A phenylalanine on a strand near the C-terminus is the landmark of this site on ommochrome-binding protein from Papilio. The binder is a 63-residue minibinder. No experiment stands behind the structures or binding outcomes described here; all are predictions.

Target sequence: MFYKDGLYYSTYPKEEAYFFKDGVYNRIEELKDTRAMLIALDDNKNIYFSNSSGLFKYNKSNKEILTLGVDVVNGMNSDANGKLYFTSPNGIFRINDKLNTIERLVTLENVYGAAIEKDGSVLCGTDEGIIRFKKSDKCKL

Starting binder: MSIFSRARRAAAEALANGENEVRVEVDDEDDVVELAAEVDENGRTIFHFRRKDGSQFEVELLQ

In the starting model, the binder's fourth strand pairs through backbone hydrogen bonds with target Ile130, Arg132, Lys134 and Ser136, placing binder Phe57 and Val59 against that landmark, Phe133. The binder's first helix lies by target Leu108 and Glu128, while its second and third strands meet the target's tail at Lys140 and Leu141.

Every substitution is in the binder. Each mutant is built from and compared with the reference, meaning the best design so far.

## Mutant 1

Problem: Does Val59 to Pro improve predicted binding to the target?

Solution: No, it makes predicted binding far worse. Val59, in the fourth strand, rests against target Ile131 and Phe133, and with proline the binder cannot be placed reliably. Proline lacks an amide hydrogen and restricts the backbone, so it probably distorts the pairing strand. The starting design remains the reference.

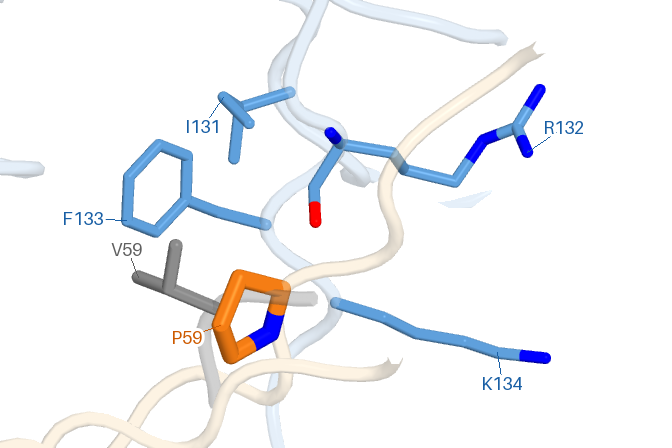
Val59 to Pro near target Ile131 and Phe133, with the old side chain gray, the new one orange and target residues blue. Only one of the repeated predictions is pictured each time, with dashes for its possible hydrogen bonds; the text counts only contacts that most of the models share.

## Mutant 2

Problem: By your best estimate, do Ser2 to Thr and Phe57 to Tyr strengthen, weaken or preserve binding?

Solution: They strengthen it, by this estimate. At the binder's N-terminus, Thr2 keeps serine's contact with target Glu109 and adds Thr107. In the fourth strand, Tyr57 still lies against target Leu105, Phe133, Lys134 and Lys135, and gains a hydrogen bond to Arg94, presumably through its hydroxyl. Either substitution could be responsible, and both are carried forward.

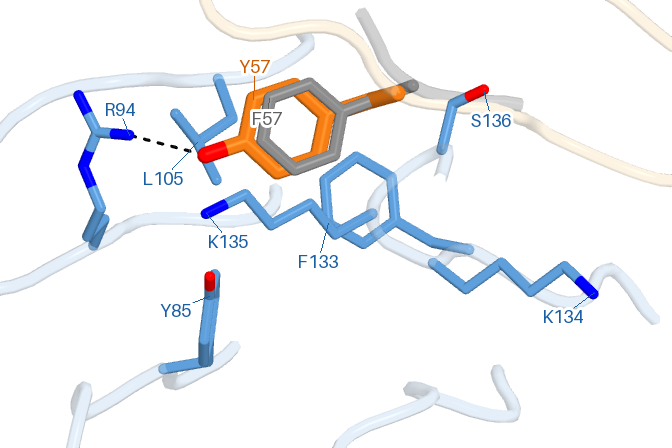
Phe57 to Tyr among target Arg94, Leu105, Phe133 and Lys135.

## Mutant 3

Problem: With Tyr57 to Trp and Glu58 to Phe, would the binder lose grip on the target?

Solution: Yes, its predicted grip would loosen greatly. In the reference, Tyr57 nestles by target Leu105 and Phe133, while Glu58 pairs with the Lys134 backbone and hydrogen-bonds to Ser136. The mutant gives no dependable model of the complex. Tryptophan may be too bulky, and phenylalanine's side chain cannot replace a polar bond, but their effects are not separated. Neither is kept.

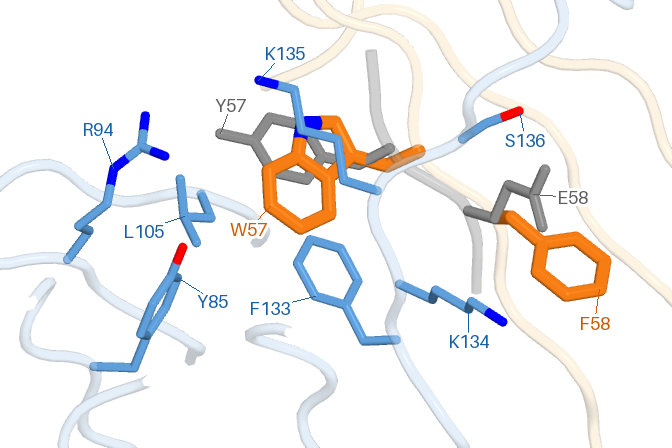
Tyr57 to Trp and Glu58 to Phe, with target Leu105, Phe133, Lys134 and Ser136.

## Mutant 4

Problem: Should the Val59 to Ile mutant be expected to bind worse than the reference?

Solution: No, it is predicted to bind better. Isoleucine retains target Ile131 and Phe133 and also reaches Val106. It shares valine's strand-favoring branch at the beta carbon, and its extra carbon plausibly fills this hydrophobic patch more fully. Ile59 joins the reference.

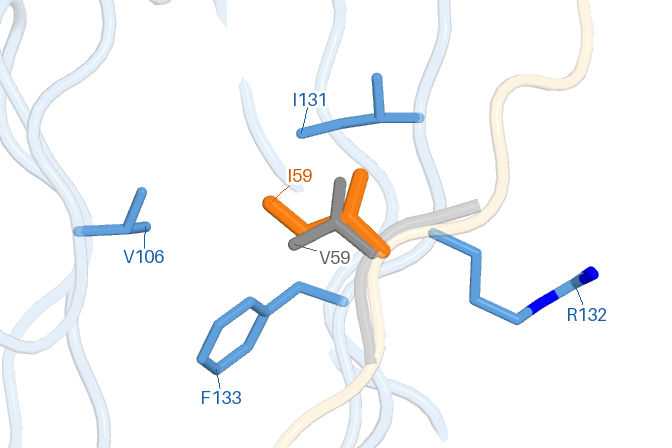
Val59 to Ile beside target Val106, Ile131 and Phe133.

## Mutant 5

Problem: Good or bad for predicted binding: Phe4 to Thr with His48 to Tyr?

Solution: Bad. On the helix, Phe4 covers target Leu108, Glu128 and Ile131, whereas threonine only hydrogen-bonds to Glu128. On the third strand, Tyr48 keeps histidine's contacts with target Lys140 and Leu141 and adds a hydrogen bond to Lys138. Other contacts shift, with binder Ile59 losing Val106 and Phe49 gaining Phe133. Lost hydrophobic cover may outweigh the gains, though neither substitution is tested alone. Both are dropped.

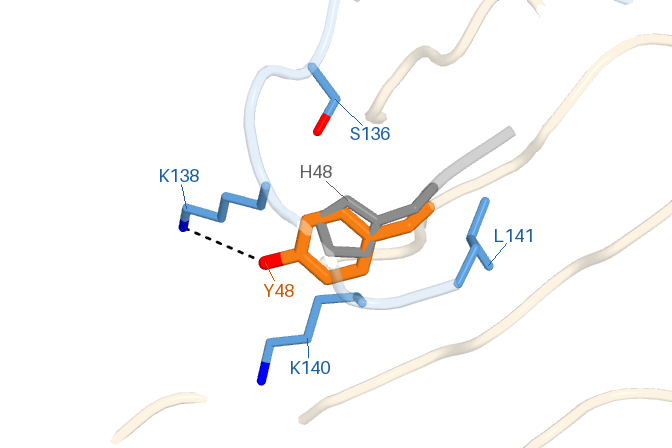
His48 to Tyr near target Lys138, Lys140 and Leu141.

## Mutant 6

Problem: Does Ile59 to Leu compromise predicted binding relative to the reference?

Solution: Yes, it does. Leucine meets the same target residues, Val106, Ile131 and Phe133, so its own contacts do not explain the result. Nearby, binder Leu62 loses touch with Ile131. Moving the branch away from the backbone may subtly change how the strand sits. Ile59 stays.

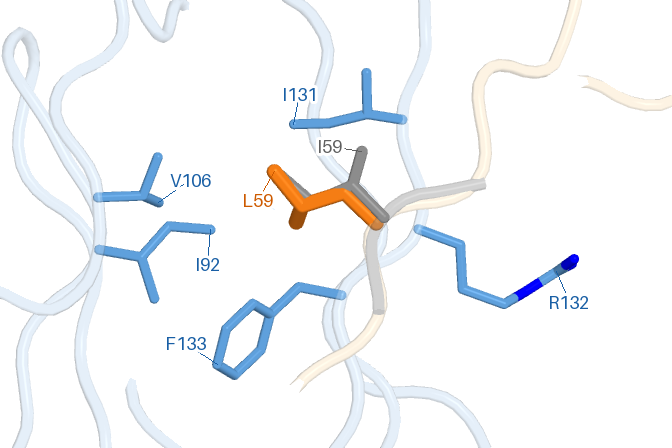
Ile59 to Leu with target Ile92, Val106, Ile131 and Phe133.

## Mutant 7

Problem: Do Arg51 to Lys and Gln56 to Leu improve predicted binding?

Solution: Yes. Arg51, on the third strand, hydrogen-bonds to the backbone of target Arg104 and touches Leu105, but sits near the like charge of Arg94. Lysine bonds to the backbones of Arg104 and Leu105 without that close approach. Leu56 preserves the fourth strand's backbone bond to target Ser136 and adds close contact with Ser136 and Cys139, probably burying more surface. Binder Asp53 loses a salt bridge to Arg94. Both substitutions are carried forward.

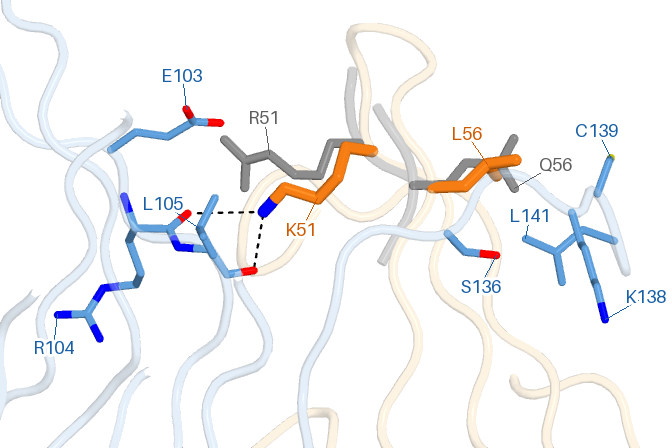
Gln56 to Leu and Arg51 to Lys, with target Arg104, Leu105, Ser136 and Cys139.

## Mutant 8

Problem: Would you estimate that Glu34 to Asp with Lys51 to Trp strengthens, weakens or preserves binding?

Solution: The pair weakens it greatly, by this estimate. Asp34, on the second strand, touches target Leu141 as glutamate does. Trp51 leans against target Glu103, Arg104 and Leu105 but gives up lysine's hydrogen bonds to the backbone. Binder Asp30, a loop residue that in the reference touches Val106 and hydrogen-bonds to Thr107, loses that hold. The large ring is the likelier cause, although it is not isolated. The reference stands.

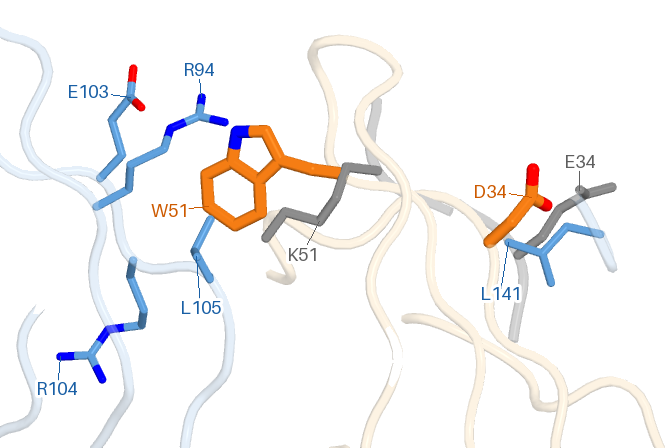
Lys51 to Trp and Glu34 to Asp, with target Glu103, Arg104, Leu105 and Leu141.

## Mutant 9

Problem: If Met1 to Glu and Lys51 to Arg were made, would the binder lose grip?

Solution: Yes, its modelled grip would loosen. Met1 only grazes target Glu109, and Glu1 finds no lasting partner. Arg51 touches target Leu105 but loses the hydrogen bond to its backbone and again approaches Arg94, while binder Tyr57 loses Lys134. Position 51, being more engaged, seems the likelier source. Neither substitution is kept.

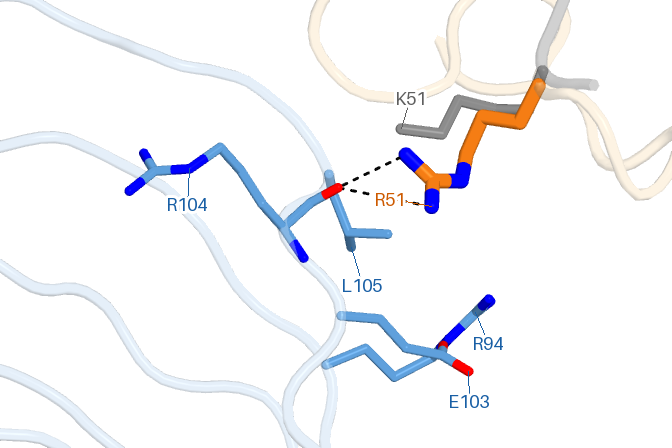
Lys51 to Arg near target Arg94, Arg104 and Leu105.

## Mutant 10

Problem: Should we expect Met1 to Lys with Glu58 to Asp to bind worse than the reference?

Solution: No, it is predicted to bind about the same. Lys1, like methionine, merely brushes target Glu109. The shorter Asp58 fits less closely against target Lys134 and Ser136, but keeps the backbone pairing with the former and the hydrogen bond to the latter, which may be enough. The reference is unchanged.

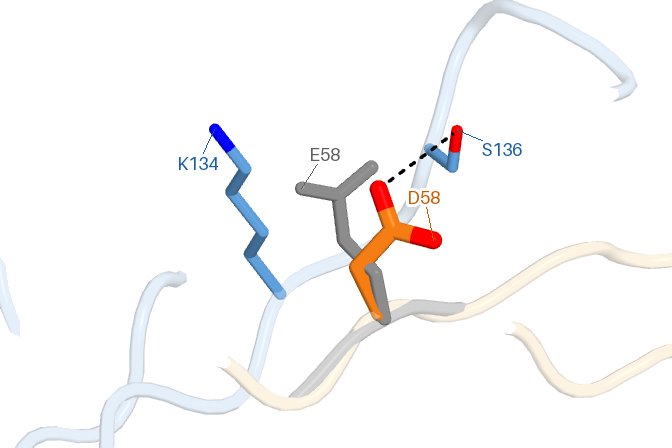
Glu58 to Asp beside target Lys134 and Ser136.

## Mutant 11

Problem: Good or bad for predicted binding: Ile59 to Val with Glu60 to Gln?

Solution: Very bad. Gln60 keeps the fourth strand's backbone bond to target Arg132 but, being neutral, loses the salt bridge. Valine touches target Ile131 and Phe133, as isoleucine does in this reference, yet reverses the favorable substitution of mutant 4. Binder Gln63 also loses its backbone bond to Ile130. Lost charge and lost bulk may both contribute, and neither substitution is kept.

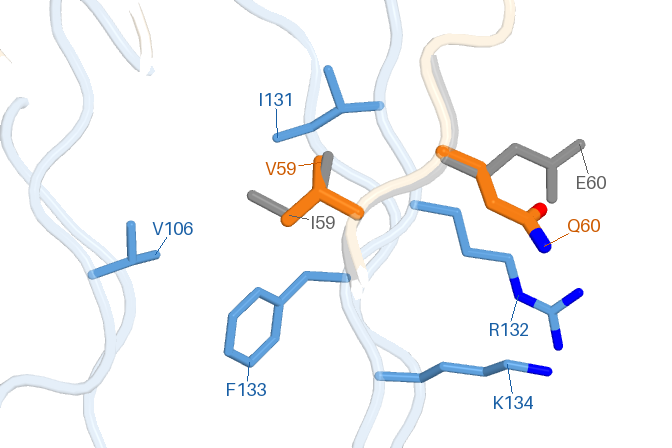
Ile59 to Val and Glu60 to Gln, with target Ile131, Arg132 and Phe133.

## Mutant 12

Problem: Do Arg23 to Glu and Tyr57 to Arg compromise predicted binding?

Solution: Yes, severely. In the reference, Arg23 on the first strand hardly reaches target Leu141, whereas Tyr57 lies against Leu105, Phe133, Lys134 and Lys135. No trustworthy bound arrangement emerges for the mutant. Replacing an aromatic ring with a positive charge among hydrophobic and basic residues is a plausible cause, though Glu23 may contribute. Both are discarded.

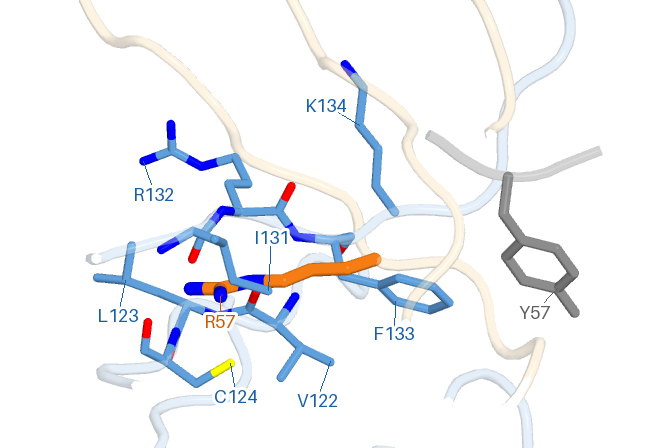
Tyr57 to Arg, laid onto the earlier design's pose, with target Ile131, Arg132, Phe133 and Lys134.

## Mutant 13

Problem: Do Thr2 to Trp and Arg50 to His improve predicted binding?

Solution: No, they make it worse. Trp2 keeps threonine's contact with target Glu109, adds a hydrogen bond to it and reaches Thr107. On the third strand, however, His50 scarcely meets target Leu141, against which the longer arginine rests. Binder Gln63 also loses its backbone bond to Ile130. These losses may outweigh the new contacts, but the blame cannot be divided. The reference stands.

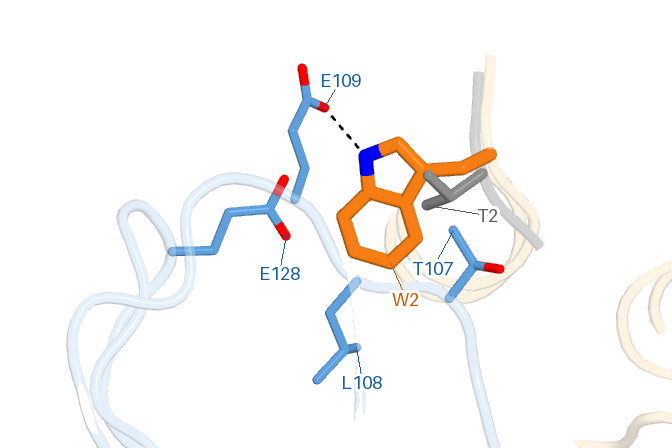
Thr2 to Trp near target Thr107, Leu108 and Glu109.

## Mutant 14

Problem: What is your estimate for Lys51 to Arg alone: does it strengthen, weaken or preserve binding?

Solution: It weakens binding, by this estimate, which isolates the preference for lysine. Arginine keeps the bond to the target's Arg104 backbone, loses the one to Leu105 and comes close to Arg94. Binder Tyr57 again loses Lys134, and gains elsewhere, including binder Asp53's salt bridge to Arg94, do not compensate. Lysine's compact tip may fit this stretch of backbone better, and it stays.

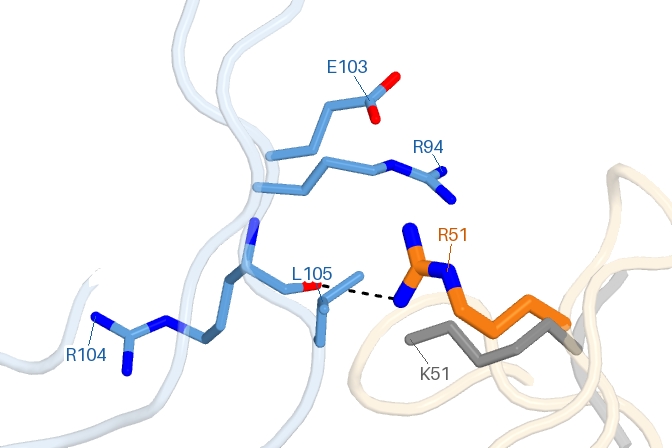
Lys51 to Arg with target Arg94, Glu103, Arg104 and Leu105.

## Mutant 15

Problem: Would the Leu62 to Phe mutant lose grip on the target?

Solution: No, its predicted grip stays about the same. Near the end of the fourth strand, either residue pairs with the backbone of target Ile130 and lies along Ile130, Ile131 and Arg132. The ring seems to have room, although the binder's helix loses some contact with Glu128 and Ile131. Leu62 is retained.

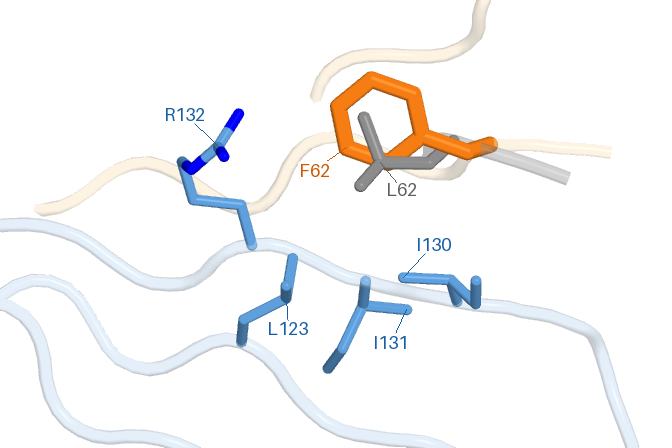
Leu62 to Phe beside target Leu123, Ile130, Ile131 and Arg132.

## Mutant 16

Problem: Is Asn17 to Arg with Lys51 to Arg expected to bind worse than the reference?

Solution: Yes, it is predicted to bind worse. Helix position 17 has no stable target contact with either side chain. This time Arg51 keeps lysine's bonds to the Arg104 and Leu105 backbones and shows no close approach to target Arg94, so the contacts leave the result unexplained. Neither a lost bond nor repulsion can therefore account for every Arg51 mutant. The reference is unchanged.

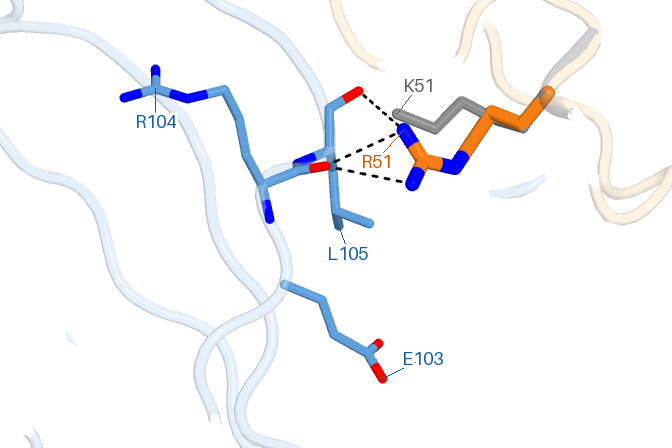
Lys51 to Arg beside target Glu103, Arg104 and Leu105.

## Mutant 17

Problem: Does Ser5 to Gly compromise predicted binding relative to the reference?

Solution: No, it roughly matches the reference. Ser5, on the helix, hydrogen-bonds to target Glu109 and Glu128, while glycine makes no persistent contact. Those bonds appear to add little, perhaps because water can replace them. Ser5 stays.

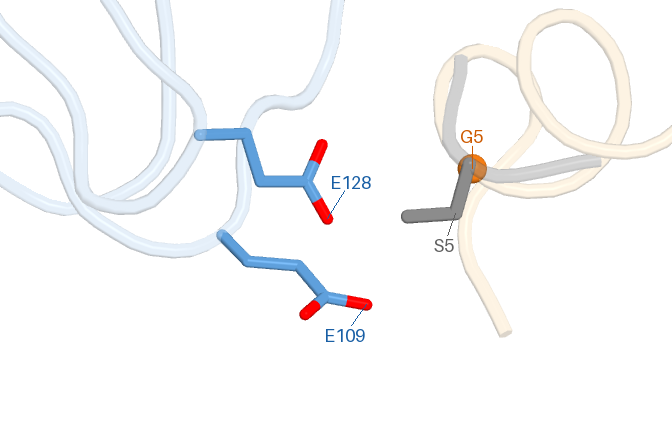
Ser5 to Gly near target Glu109 and Glu128.

## What the predictions favor

The best design is mutant 7, which carries Ser2 to Thr, Arg51 to Lys, Gln56 to Leu, Phe57 to Tyr and Val59 to Ile. It is predicted to bind far better than the start, and its interface is modelled with confidence.

Final binder: MTIFSRARRAAAEALANGENEVRVEVDDEDDVVELAAEVDENGRTIFHFRKKDGSLYEIELLQ

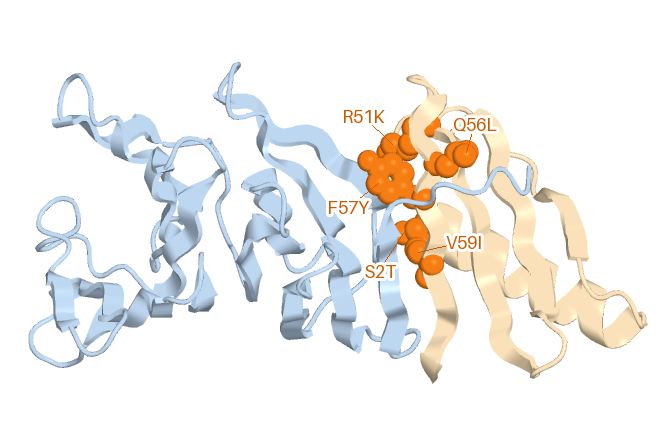
The whole final complex, with the target pale blue, the binder pale orange and side chains that differ from the start as orange spheres.

The predictions favor a regular fourth strand paired with the target from Ile130 to Ser136. Binder position 59 does best with isoleucine, ahead of valine and leucine, against target Ile131 and Phe133. Position 51 does best with lysine, which bonds to the backbone of target Arg104 and Leu105. Single substitutions support both preferences.

Paired substitutions suggest, less firmly, a tyrosine-sized ring at binder position 57, leucine at 56, an acid at 60 facing target Arg132, and a hydrophobic ring at 4 over target Leu108. There is more freedom at binder positions 1, 5, 58 and 62, where lysine, glycine, aspartate and phenylalanine respectively leave predicted binding about the same.

The predictions argue against proline at 59 and arginine at 51. With less certainty about the individual cause, they also argue against tryptophan at 51 or 57, a positive charge at 57, an aromatic ring at 58 and removal of the charge at 60.